The surface this antibody Fv covers is made mostly of loops, with a little helix and strand, and it mixes a stretch rich in proline and glycine with charged and polar side chains. It belongs to a ubiquitin-like domain-containing protein.

Target sequence: MTTEIEEKKPHPGGPLITVTVFAPRSPEPKTFQFRRNDTVGEAARQVADAFGYQAGNPSLATDDQVVLDRDKTLAGAQVRDGDQLHLVDVGGGV

Starting binder: VH: QVQLVQSGAEVKKPGASVKVSCKAFGYTFTSHYIHWVRQAPGQGLEWVGWIDPGLGETNYAQKFQGRVTMTRDTSISTAYMELSRLRSDDTAVYYCAREDRDNGNLDIWGQGTMVTVSS VL: DIQMTQSPSSVSASVGDRVTIACRASESVKDVVNWYQQRPGKAPQLLIYAANILQSGVPSRFSGSGSGTDFTLTINSLQPEDFATYYCQQDWSDLYTFGGGTKLEIK

A model of the two together, with the target as the first chain:
């Protein structure tokens, strides 16, 4: 399931970026479109919902296993168009 | 090399219009917004607006609404800013700048175009 | 429009000094504040983006901090080439705004 951001309106945070996200125990990644000024936490929640996970406080991590700060914008966390990210649950547990 | 090269200096009379060009090199022109920023002599930077060169959409600072038009020609990777009904307080250096696609900062700047409005 | 208020408007300092420049946004801009250096007669150059990330090639004596409404640029051990004007700028809104600038002069 890909979450789409509307495409016809002015771009308050610039063009949409497309990322590929891998989730634990899911064999196939999914692609998502976000605005660079969306927060990591907002993006992670949309990703968790799309994969069907009940993560309490999800975040995203890089391929190098660096967990991104949920309160940063995607731009501030240096997420780029075309990046690969990994869904993680920084709250612990299932 | 990634760069923006602007047209040369202009001298105009009050009431005229000016059109400044900004040619992009070394990157995909339609993938980055182009901003225009001006600086009057001895003054700070003032944002004029942006253009999405892919879709041709624009957004202008309220101060310039109705007097500025930003356009582009994708076949020659060139953005334009036209300012009409010039007055002496429009005298400034006009910069074009590229918006970084991922971060929103202005990472590449043209050399600037001096526009002088005098009678 | 989001107003960016810089202070001080100018500062005199000596080589080797530590200088701090402040920028305050009229409403939260999260972490999306950029800092530019402009030397006399030159186009501005990006120093810092996303409040605290150094642009490639920028010396480590520059640093940025802040989030929300209050941001700072710090220059540790000021060098002769650092005498310039510095601007903050927000890109939270698609209506970009600059601070008024801070002119850094040699004492």
């Amino acid at each position: 399931m890909t979450t789409e951001i509307e495409e016809k309106k002015p771009h308050p945070g610039g063009p949409l970026i497309t990322v590929t996200v891998f989730a634990p125990r899911s064999p196939e990644p999914k692609t998502f479109q976000f605005r660079r000024n969306d927060t990591v936490g907002e993006a992670a929640r949309q990703v968790a919902d799309a994969f069907g996970y009940q993560a309490g406080n999800p975040s995203l991590a890089t391929d190098d296993q660096v967990v991104l700060d949920r309160d940063k914008t995607l731009a501030g966390a240096q997420v780029r168009d075309g990046d690969q990210l990994h869904l993680v649950d920084v709250g612990g547990g299932v | 090399q990634v760069q923006l090269v602007q047209s040369g200096a202009e001298v105009k009379k009050p009431g005229a219009s000016v059109k400044v060009s900004c040619k992009a090199f070394g990157y995909t022109f339609t993938s980055h917004y182009i901003h225009w920023v001006r600086q009057a002599p001895g003054q700070g930077l003032e944002w004029v607006g942006w253009i999405d060169p892919g879709l041709g959409e624009t957004n202008y600072a309220q101060k310039f609404q109705g007097r500025v038009t930003m356009t582009r020609d994708t076949s020659i990777s060139t953005a334009y800013m036209e300012l009409s009904r010039l007055r002496s307080d429009d005298t400034a250096v006009y910069y074009c700048a590229r918006e970084d696609r991922d971060n929103g900062n202005l990472d590449i700047w043209g050399q600037g175009t001096m526009v002088t409005v005098s009678s | 429009d989001i107003q960016m208020t810089q202070s001080p408007s100018s500062v005199s300092a000596s080589v080797g000094d530590r200088v701090t420049i402040a920028c305050r946004a009229s409403e939260s801009v999260k972490d999306v504040v950029n800092w530019y250096q402009q030397r006399p007669g030159k186009a501005p150059q990006l120093l810092i983006y996303a409040a605290n990330i150094l642009q490639s090639g920028v010396p480590s004596r520059f640093s940025g901090s802040g989030s929300g409404t209050d941001f700072t640029l710090t220059i540790n051990s000021l060098q002769p080439e650092d005498f310039a004007t510095y601007y903050c700028q927000q890109d939270w809104s698609d209506l970009y705004t600059f601070g008024g600038g801070t002119k850094l002069e040699i004492k």

All structures and binding outcomes here are computed predictions, not measurements. Numbering runs sequentially along each chain rather than by an antibody scheme. Each design is made from, and ranked against, the best so far, called the incumbent.

## Design 1: light 31 and 50

If light p.Asp31Tyr and p.Ala50Gln were made, binding would probably be compromised. Light Asp31, in CDR-L1, packs against target Thr73 and hydrogen-bonds to its backbone and side chain, while light Ala50, in CDR-L2, grazes target Gly76. The variant cannot be placed reliably, and either larger side chain could be responsible. The starting binder remains the incumbent.

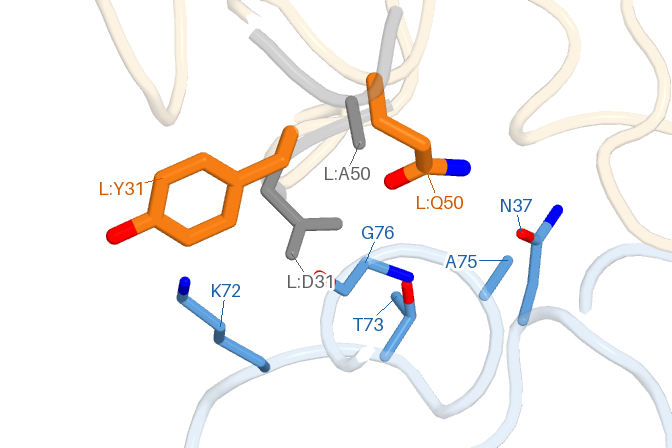
Light p.Asp31Tyr and p.Ala50Gln near target Thr73 and Gly76, with old side chains gray, new ones orange and target residues blue. Dashes in these pictures mark polar contacts in a single prediction; the discussion ignores those that don't recur across predictions.

## Design 2: heavy 104

Following heavy p.Gly104Trp, the binder is predicted to bind far less tightly. This CDR-H3 glycine only brushes target Arg36, and with tryptophan the binding geometry becomes uncertain. The loop may lack room for a side chain, or need glycine's backbone freedom.

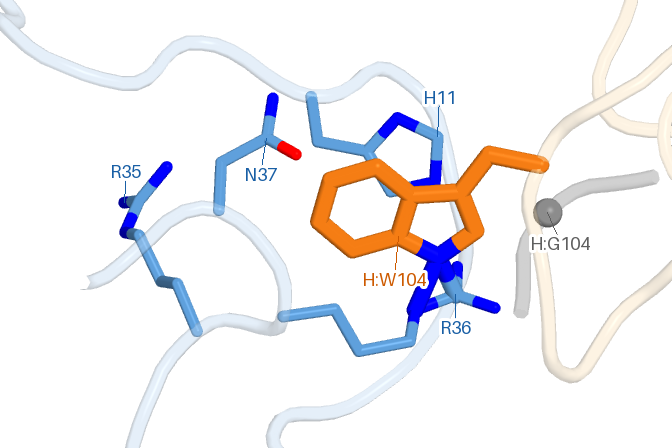
Heavy p.Gly104Trp with target His11, Arg35, Arg36 and Asn37.

## Design 3: heavy 57 and light 32

After heavy p.Glu57Ala and light p.Val32Leu, the binder is expected to hold the target more tightly than the incumbent does. In CDR-L1, leucine packs against target Asn37 and Thr73, which valine scarcely reaches. Heavy 57, in CDR-H2, trades a glancing contact with target His11 for one with Lys8, and light Asp91 loses its backbone hydrogen bond to target Asn37. Fuller packing is a plausible reason, though neither mutation is tested alone. Both carry forward.

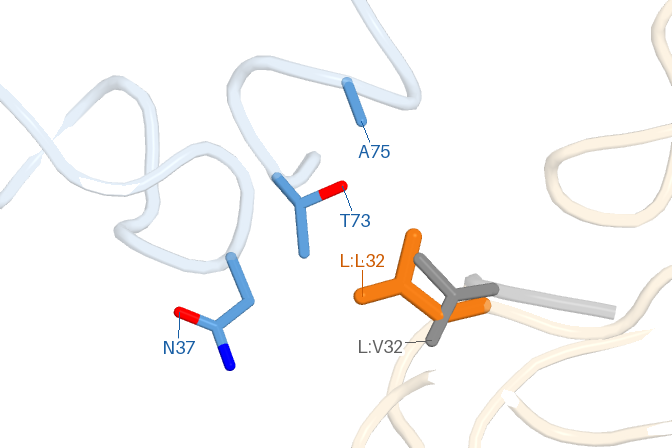
Light p.Val32Leu beside target Asn37, Thr73 and Ala75.

## Design 4: heavy 104 and light 92

With heavy p.Gly104Asp and light p.Trp92Tyr in place, the modelled binder appears to underperform the incumbent. The aspartate forms a salt bridge with target Arg36, and the CDR-L3 tyrosine keeps tryptophan's packing and backbone hydrogen bond with target Asn37. The binder shifts, bringing heavy Tyr33 and Trp50 against target Pro12. These gains do not explain the decline; giving up glycine may outweigh them.

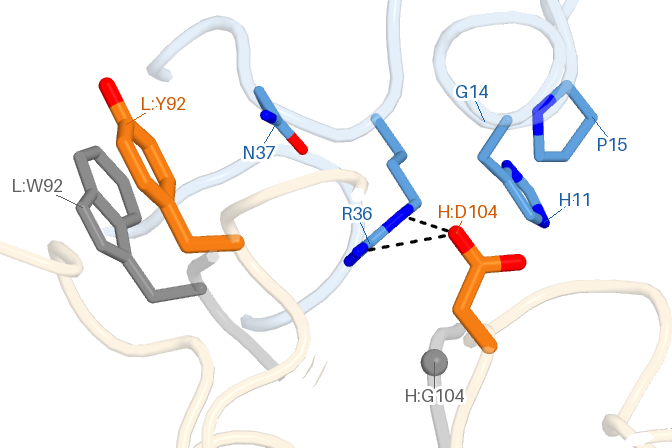
Light p.Trp92Tyr and heavy p.Gly104Asp near target Arg36 and Asn37.

## Design 5: heavy 99

The computed verdict on heavy p.Glu99Asp is essentially unchanged binding. The shorter CDR-H3 acid loses its salt bridge to target Arg36, but light Asp91 picks one up, which may compensate. The incumbent keeps glutamate.

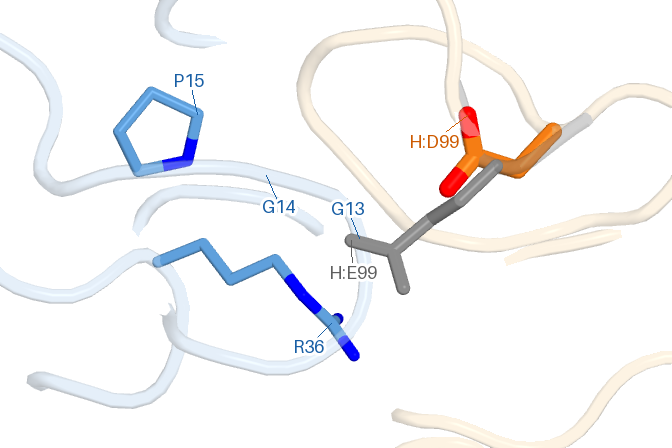
Heavy p.Glu99Asp with target Pro15 and Arg36.

## Design 6: light 49

If light p.Tyr49His were made, predicted binding would probably be untouched. This framework tyrosine merely skims target Gln78, and histidine makes no lasting contact, so little seems at stake. Tyrosine stays.

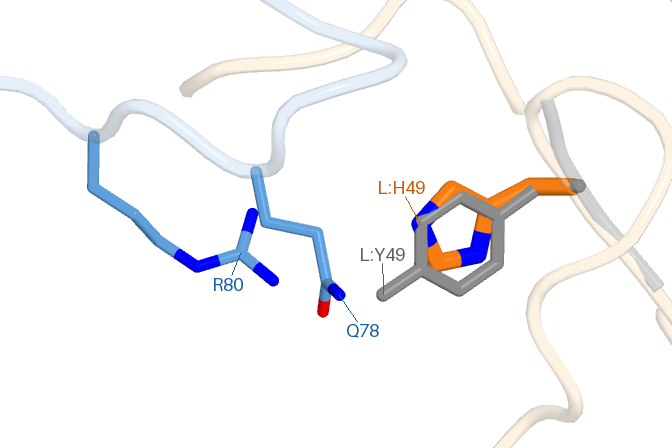
Light p.Tyr49His near target Gln78 and Arg80.

## Design 7: light 32 and 94

Following light p.Leu32Val and p.Asp94Gly, the binder is expected to bind less tightly. Valine keeps the packing against target Asn37 but gives up Thr73. In CDR-L3, glycine loses aspartate's hydrogen bond to the target Gly13 backbone and most of its contact with Pro12. Hydrogen bonds gained by heavy Arg101 and light Asp91 apparently fail to offset the combined trimming.

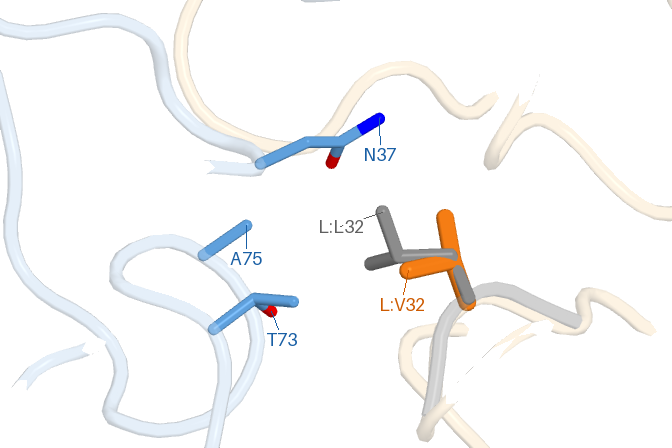
Light p.Leu32Val beside target Asn37, Thr73 and Ala75.

## Design 8: heavy 57 and 104

After heavy p.Ala57Leu and p.Gly104Tyr, the predicted hold on the target is far looser than the incumbent's. Leucine loses alanine's faint contact with target Lys8, while tyrosine lies against target His11, Pro12 and Arg36. The binder moves and forms new salt bridges, but the one between heavy Glu99 and target Arg36 breaks. Crowding by the ring is a reasonable suspect.

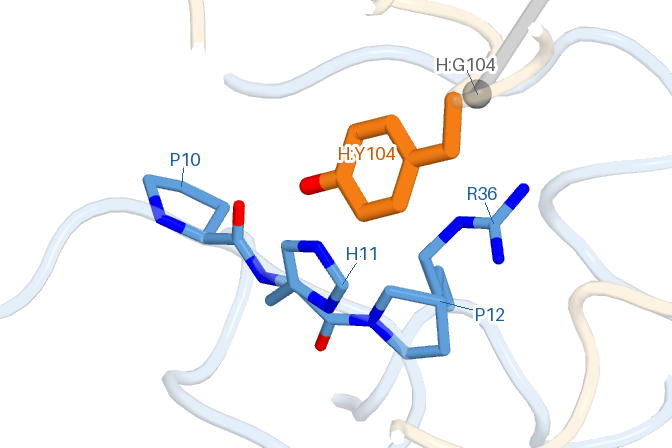
Heavy p.Gly104Tyr with target His11, Pro12 and Arg36.

## Design 9: heavy 58 and 59

With heavy p.Thr58Ile and p.Asn59Leu in place, the modelled binder appears to match the incumbent. In CDR-H2, position 58 has no stable target contact before or after, and position 59 gives up packing against target Pro10, which seems dispensable. Neither mutation is kept.

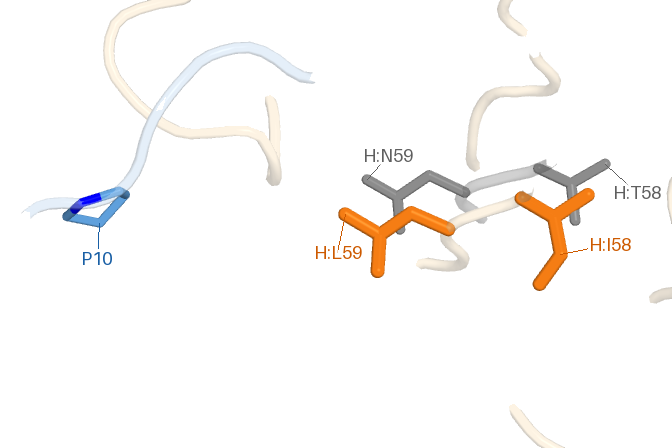
Heavy p.Asn59Leu and p.Thr58Ile with target Pro10.

## Design 10: heavy 33 and light 31

The computed verdict on heavy p.Tyr33Ser and light p.Asp31Ser is greatly reduced binding. In the incumbent, heavy Tyr33 of CDR-H1 lightly touches target His11, Gly14 and Pro15, and light Asp31 hydrogen-bonds to target Thr73. No dependable arrangement emerges for the variant. Design 1 also replaces light Asp31, which hints that it matters, but neither design isolates it.

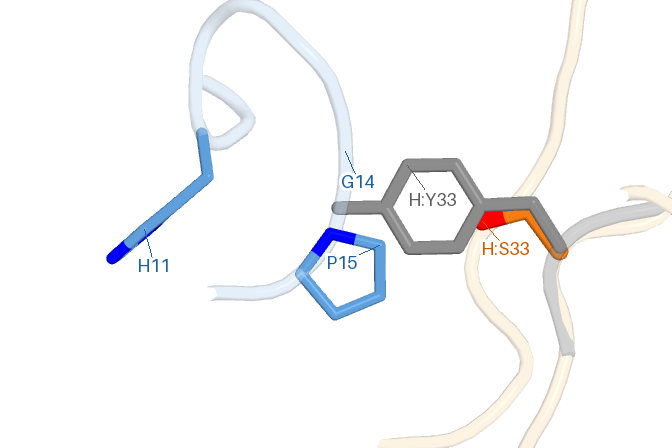
Heavy p.Tyr33Ser, overlaid on the incumbent's pose, with target His11, Gly14 and Pro15.

## Design 11: heavy 104

If heavy p.Gly104Phe were made, predicted binding would probably be severely compromised. The ring presses on target Arg36, which glycine only brushes, while heavy Glu99 loses its salt bridge to that arginine and heavy Trp50 leaves target Pro10. Together with the tryptophan, aspartate and tyrosine variants, this suggests a site poorly suited to side chains, especially bulky ones.

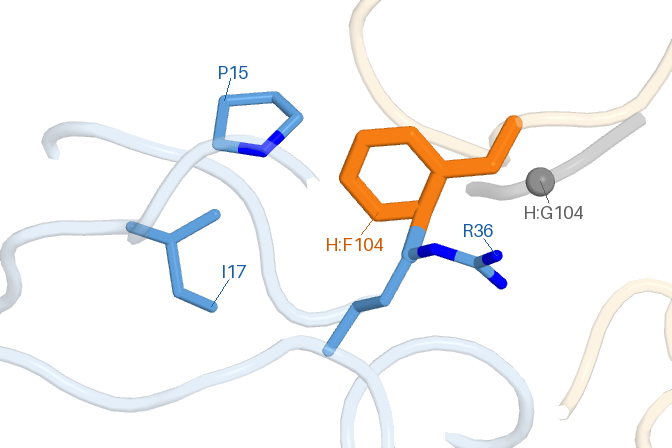
Heavy p.Gly104Phe with target Pro15, Ile17 and Arg36.

## Design 12: light 53 and 96

Following light p.Ile53Val and p.Tyr96Lys, the binder is predicted to bind less tightly. In CDR-L2, valine preserves isoleucine's packing against target Gln78. In CDR-L3, lysine replaces a slight contact with target Arg36 with a nearby positive charge. Repulsion is the likelier cause, though the mutations are not separated.

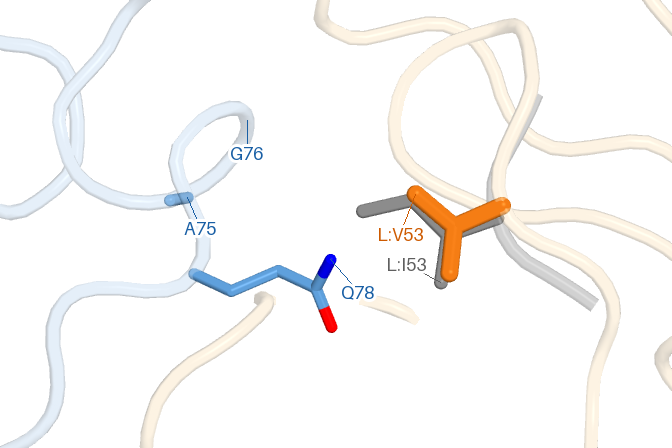
Light p.Ile53Val beside target Ala75, Gly76 and Gln78.

## Design 13: heavy 105

After heavy p.Asn105Ser, the binder is expected to hold the target more tightly than the incumbent does. Neither residue at this CDR-H3 position touches the target consistently, and heavy Trp50 loses its packing against target Pro10, so the contacts do not explain the gain. Serine carries forward.

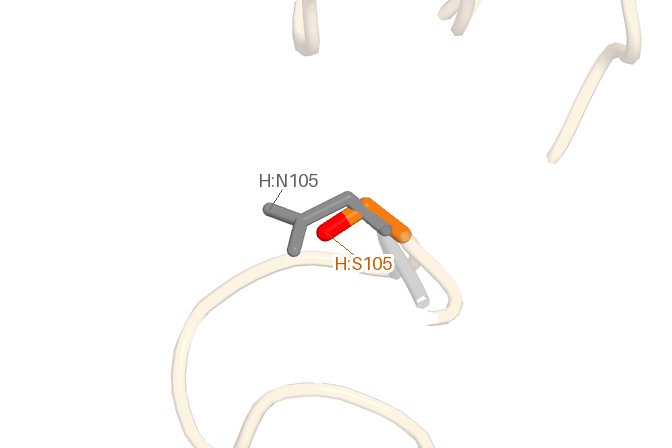
Heavy p.Asn105Ser, with no target residue close enough to draw.

## Design 14: heavy 55 and 102

With heavy p.Leu55Ser and p.Asp102Asn in place, the modelled binder appears to outbind the incumbent. The CDR-H2 serine gives up leucine's packing against target Pro10. In CDR-H3, asparagine, like aspartate, rests against target Arg80 and hydrogen-bonds to the target Asp81 backbone. A neutral amide may sit more comfortably near that acid, but either mutation could contribute. Both carry forward.

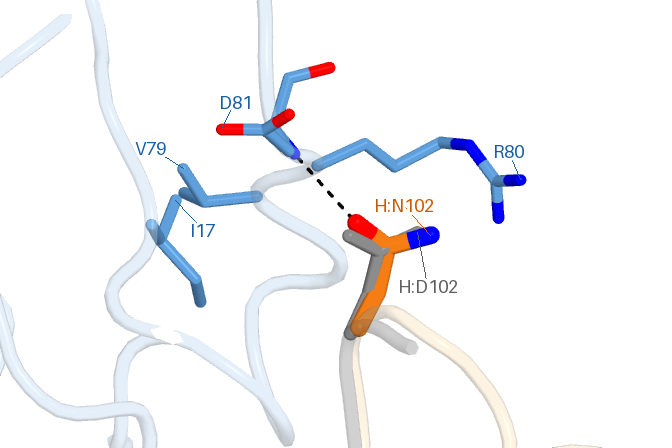
Heavy p.Asp102Asn near target Arg80 and Asp81.

## Design 15: heavy 102 and light 93

The computed verdict on heavy p.Asn102Lys and light p.Ser93Trp is sharply reduced binding. Lysine loses the hydrogen bond to target Asp81 and puts positive charge beside Arg80. The CDR-L3 tryptophan extends serine's contact with target Pro10 to Lys8 and Lys9. Despite gains around target His11 and Pro12, heavy Arg101 loses its salt bridge to target Asp81, and light Tyr96 its hydrogen bond to target Arg36. Repulsion, bulk or both may be responsible.

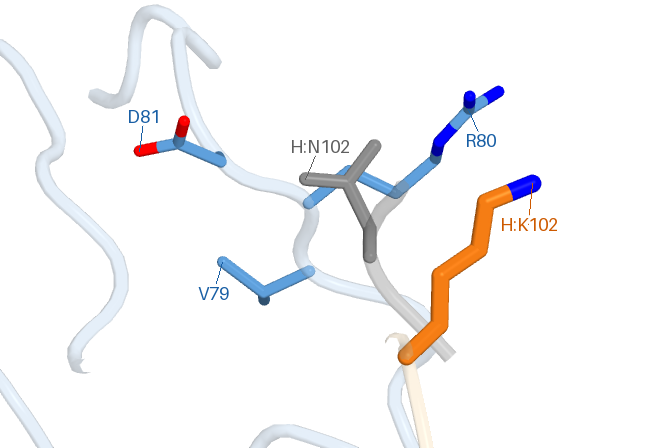
Heavy p.Asn102Lys with target Val79, Arg80 and Asp81.

## Design 16: heavy 101 and 103

If heavy p.Arg101Tyr and p.Asn103Ser were made, predicted binding would probably suffer. In CDR-H3, tyrosine extends arginine's packing from target Pro15 to Leu16, Ile17 and Asp81 and adds hydrogen bonds, but forfeits the salt bridge to Asp81. Serine, like asparagine, only grazes target Arg36 and Ala75. The charge pair may be worth more than the added packing.

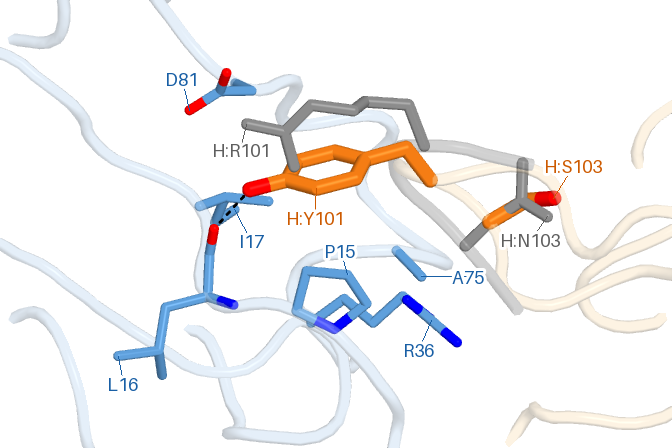
Heavy p.Arg101Tyr and p.Asn103Ser with target Pro15, Arg36 and Asp81.

## Design 17: light 30

Following light p.Lys30Leu, the binder is expected to bind about as tightly as the incumbent. This CDR-L1 position keeps its packing against target Thr73 and loses Thr39, apparently at little cost. Lysine stays.

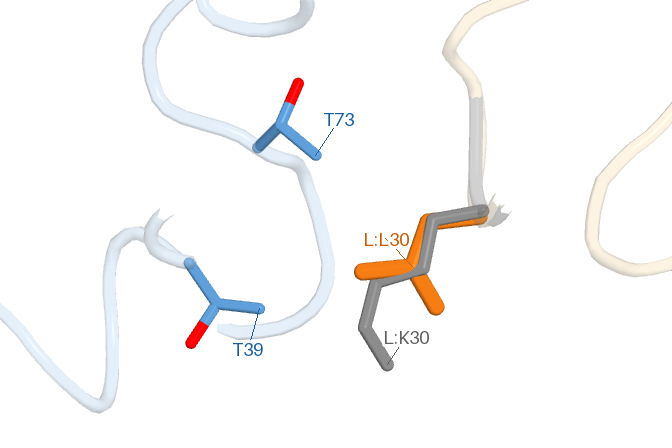
Light p.Lys30Leu beside target Thr39 and Thr73.

## What the predictions favor

Design 14 is the best of the series, with a confidently modelled interface and far better predicted binding than the start. It carries heavy p.Leu55Ser, p.Glu57Ala, p.Asp102Asn and p.Asn105Ser, with light p.Val32Leu.

Final binder: VH: QVQLVQSGAEVKKPGASVKVSCKAFGYTFTSHYIHWVRQAPGQGLEWVGWIDPGSGATNYAQKFQGRVTMTRDTSISTAYMELSRLRSDDTAVYYCAREDRNNGSLDIWGQGTMVTVSS VL: DIQMTQSPSSVSASVGDRVTIACRASESVKDLVNWYQQRPGKAPQLLIYAANILQSGVPSRFSGSGSGTDFTLTINSLQPEDFATYYCQQDWSDLYTFGGGTKLEIK

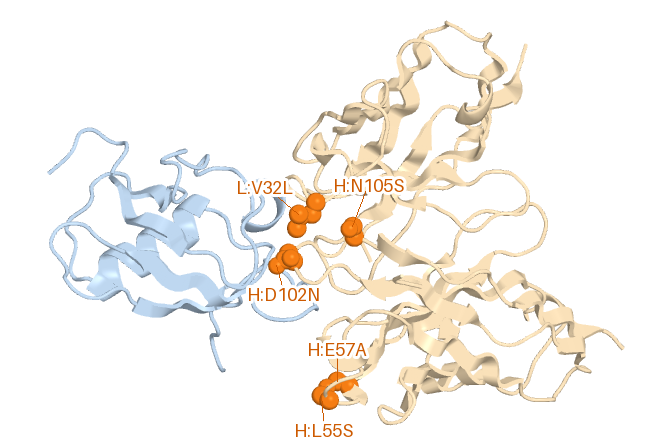
The final complex, with the target pale blue, the binder pale orange and side chains that differ from the start as orange spheres.

Around target Arg36, the predictions favor an acid at heavy 99, tyrosine at light 96 and, most clearly, glycine at heavy 104. Serine is preferred to asparagine at heavy 105, though it makes no steady contact.

The other preferences rest on paired mutations and are less certain. Target Arg80 and Asp81 suit arginine at heavy 101 and a neutral amide at heavy 102. Target Thr73 and Asn37 suit a hydrogen-bonding aspartate at light 31, leucine at light 32 and tryptophan at light 92. Heavy Tyr33 and light Asp94 cover the proline-rich loop.

The predictions argue against bulk at heavy 104, lysine facing the target's arginines from light 96 or heavy 102, and extra packing bought at the price of an existing salt bridge.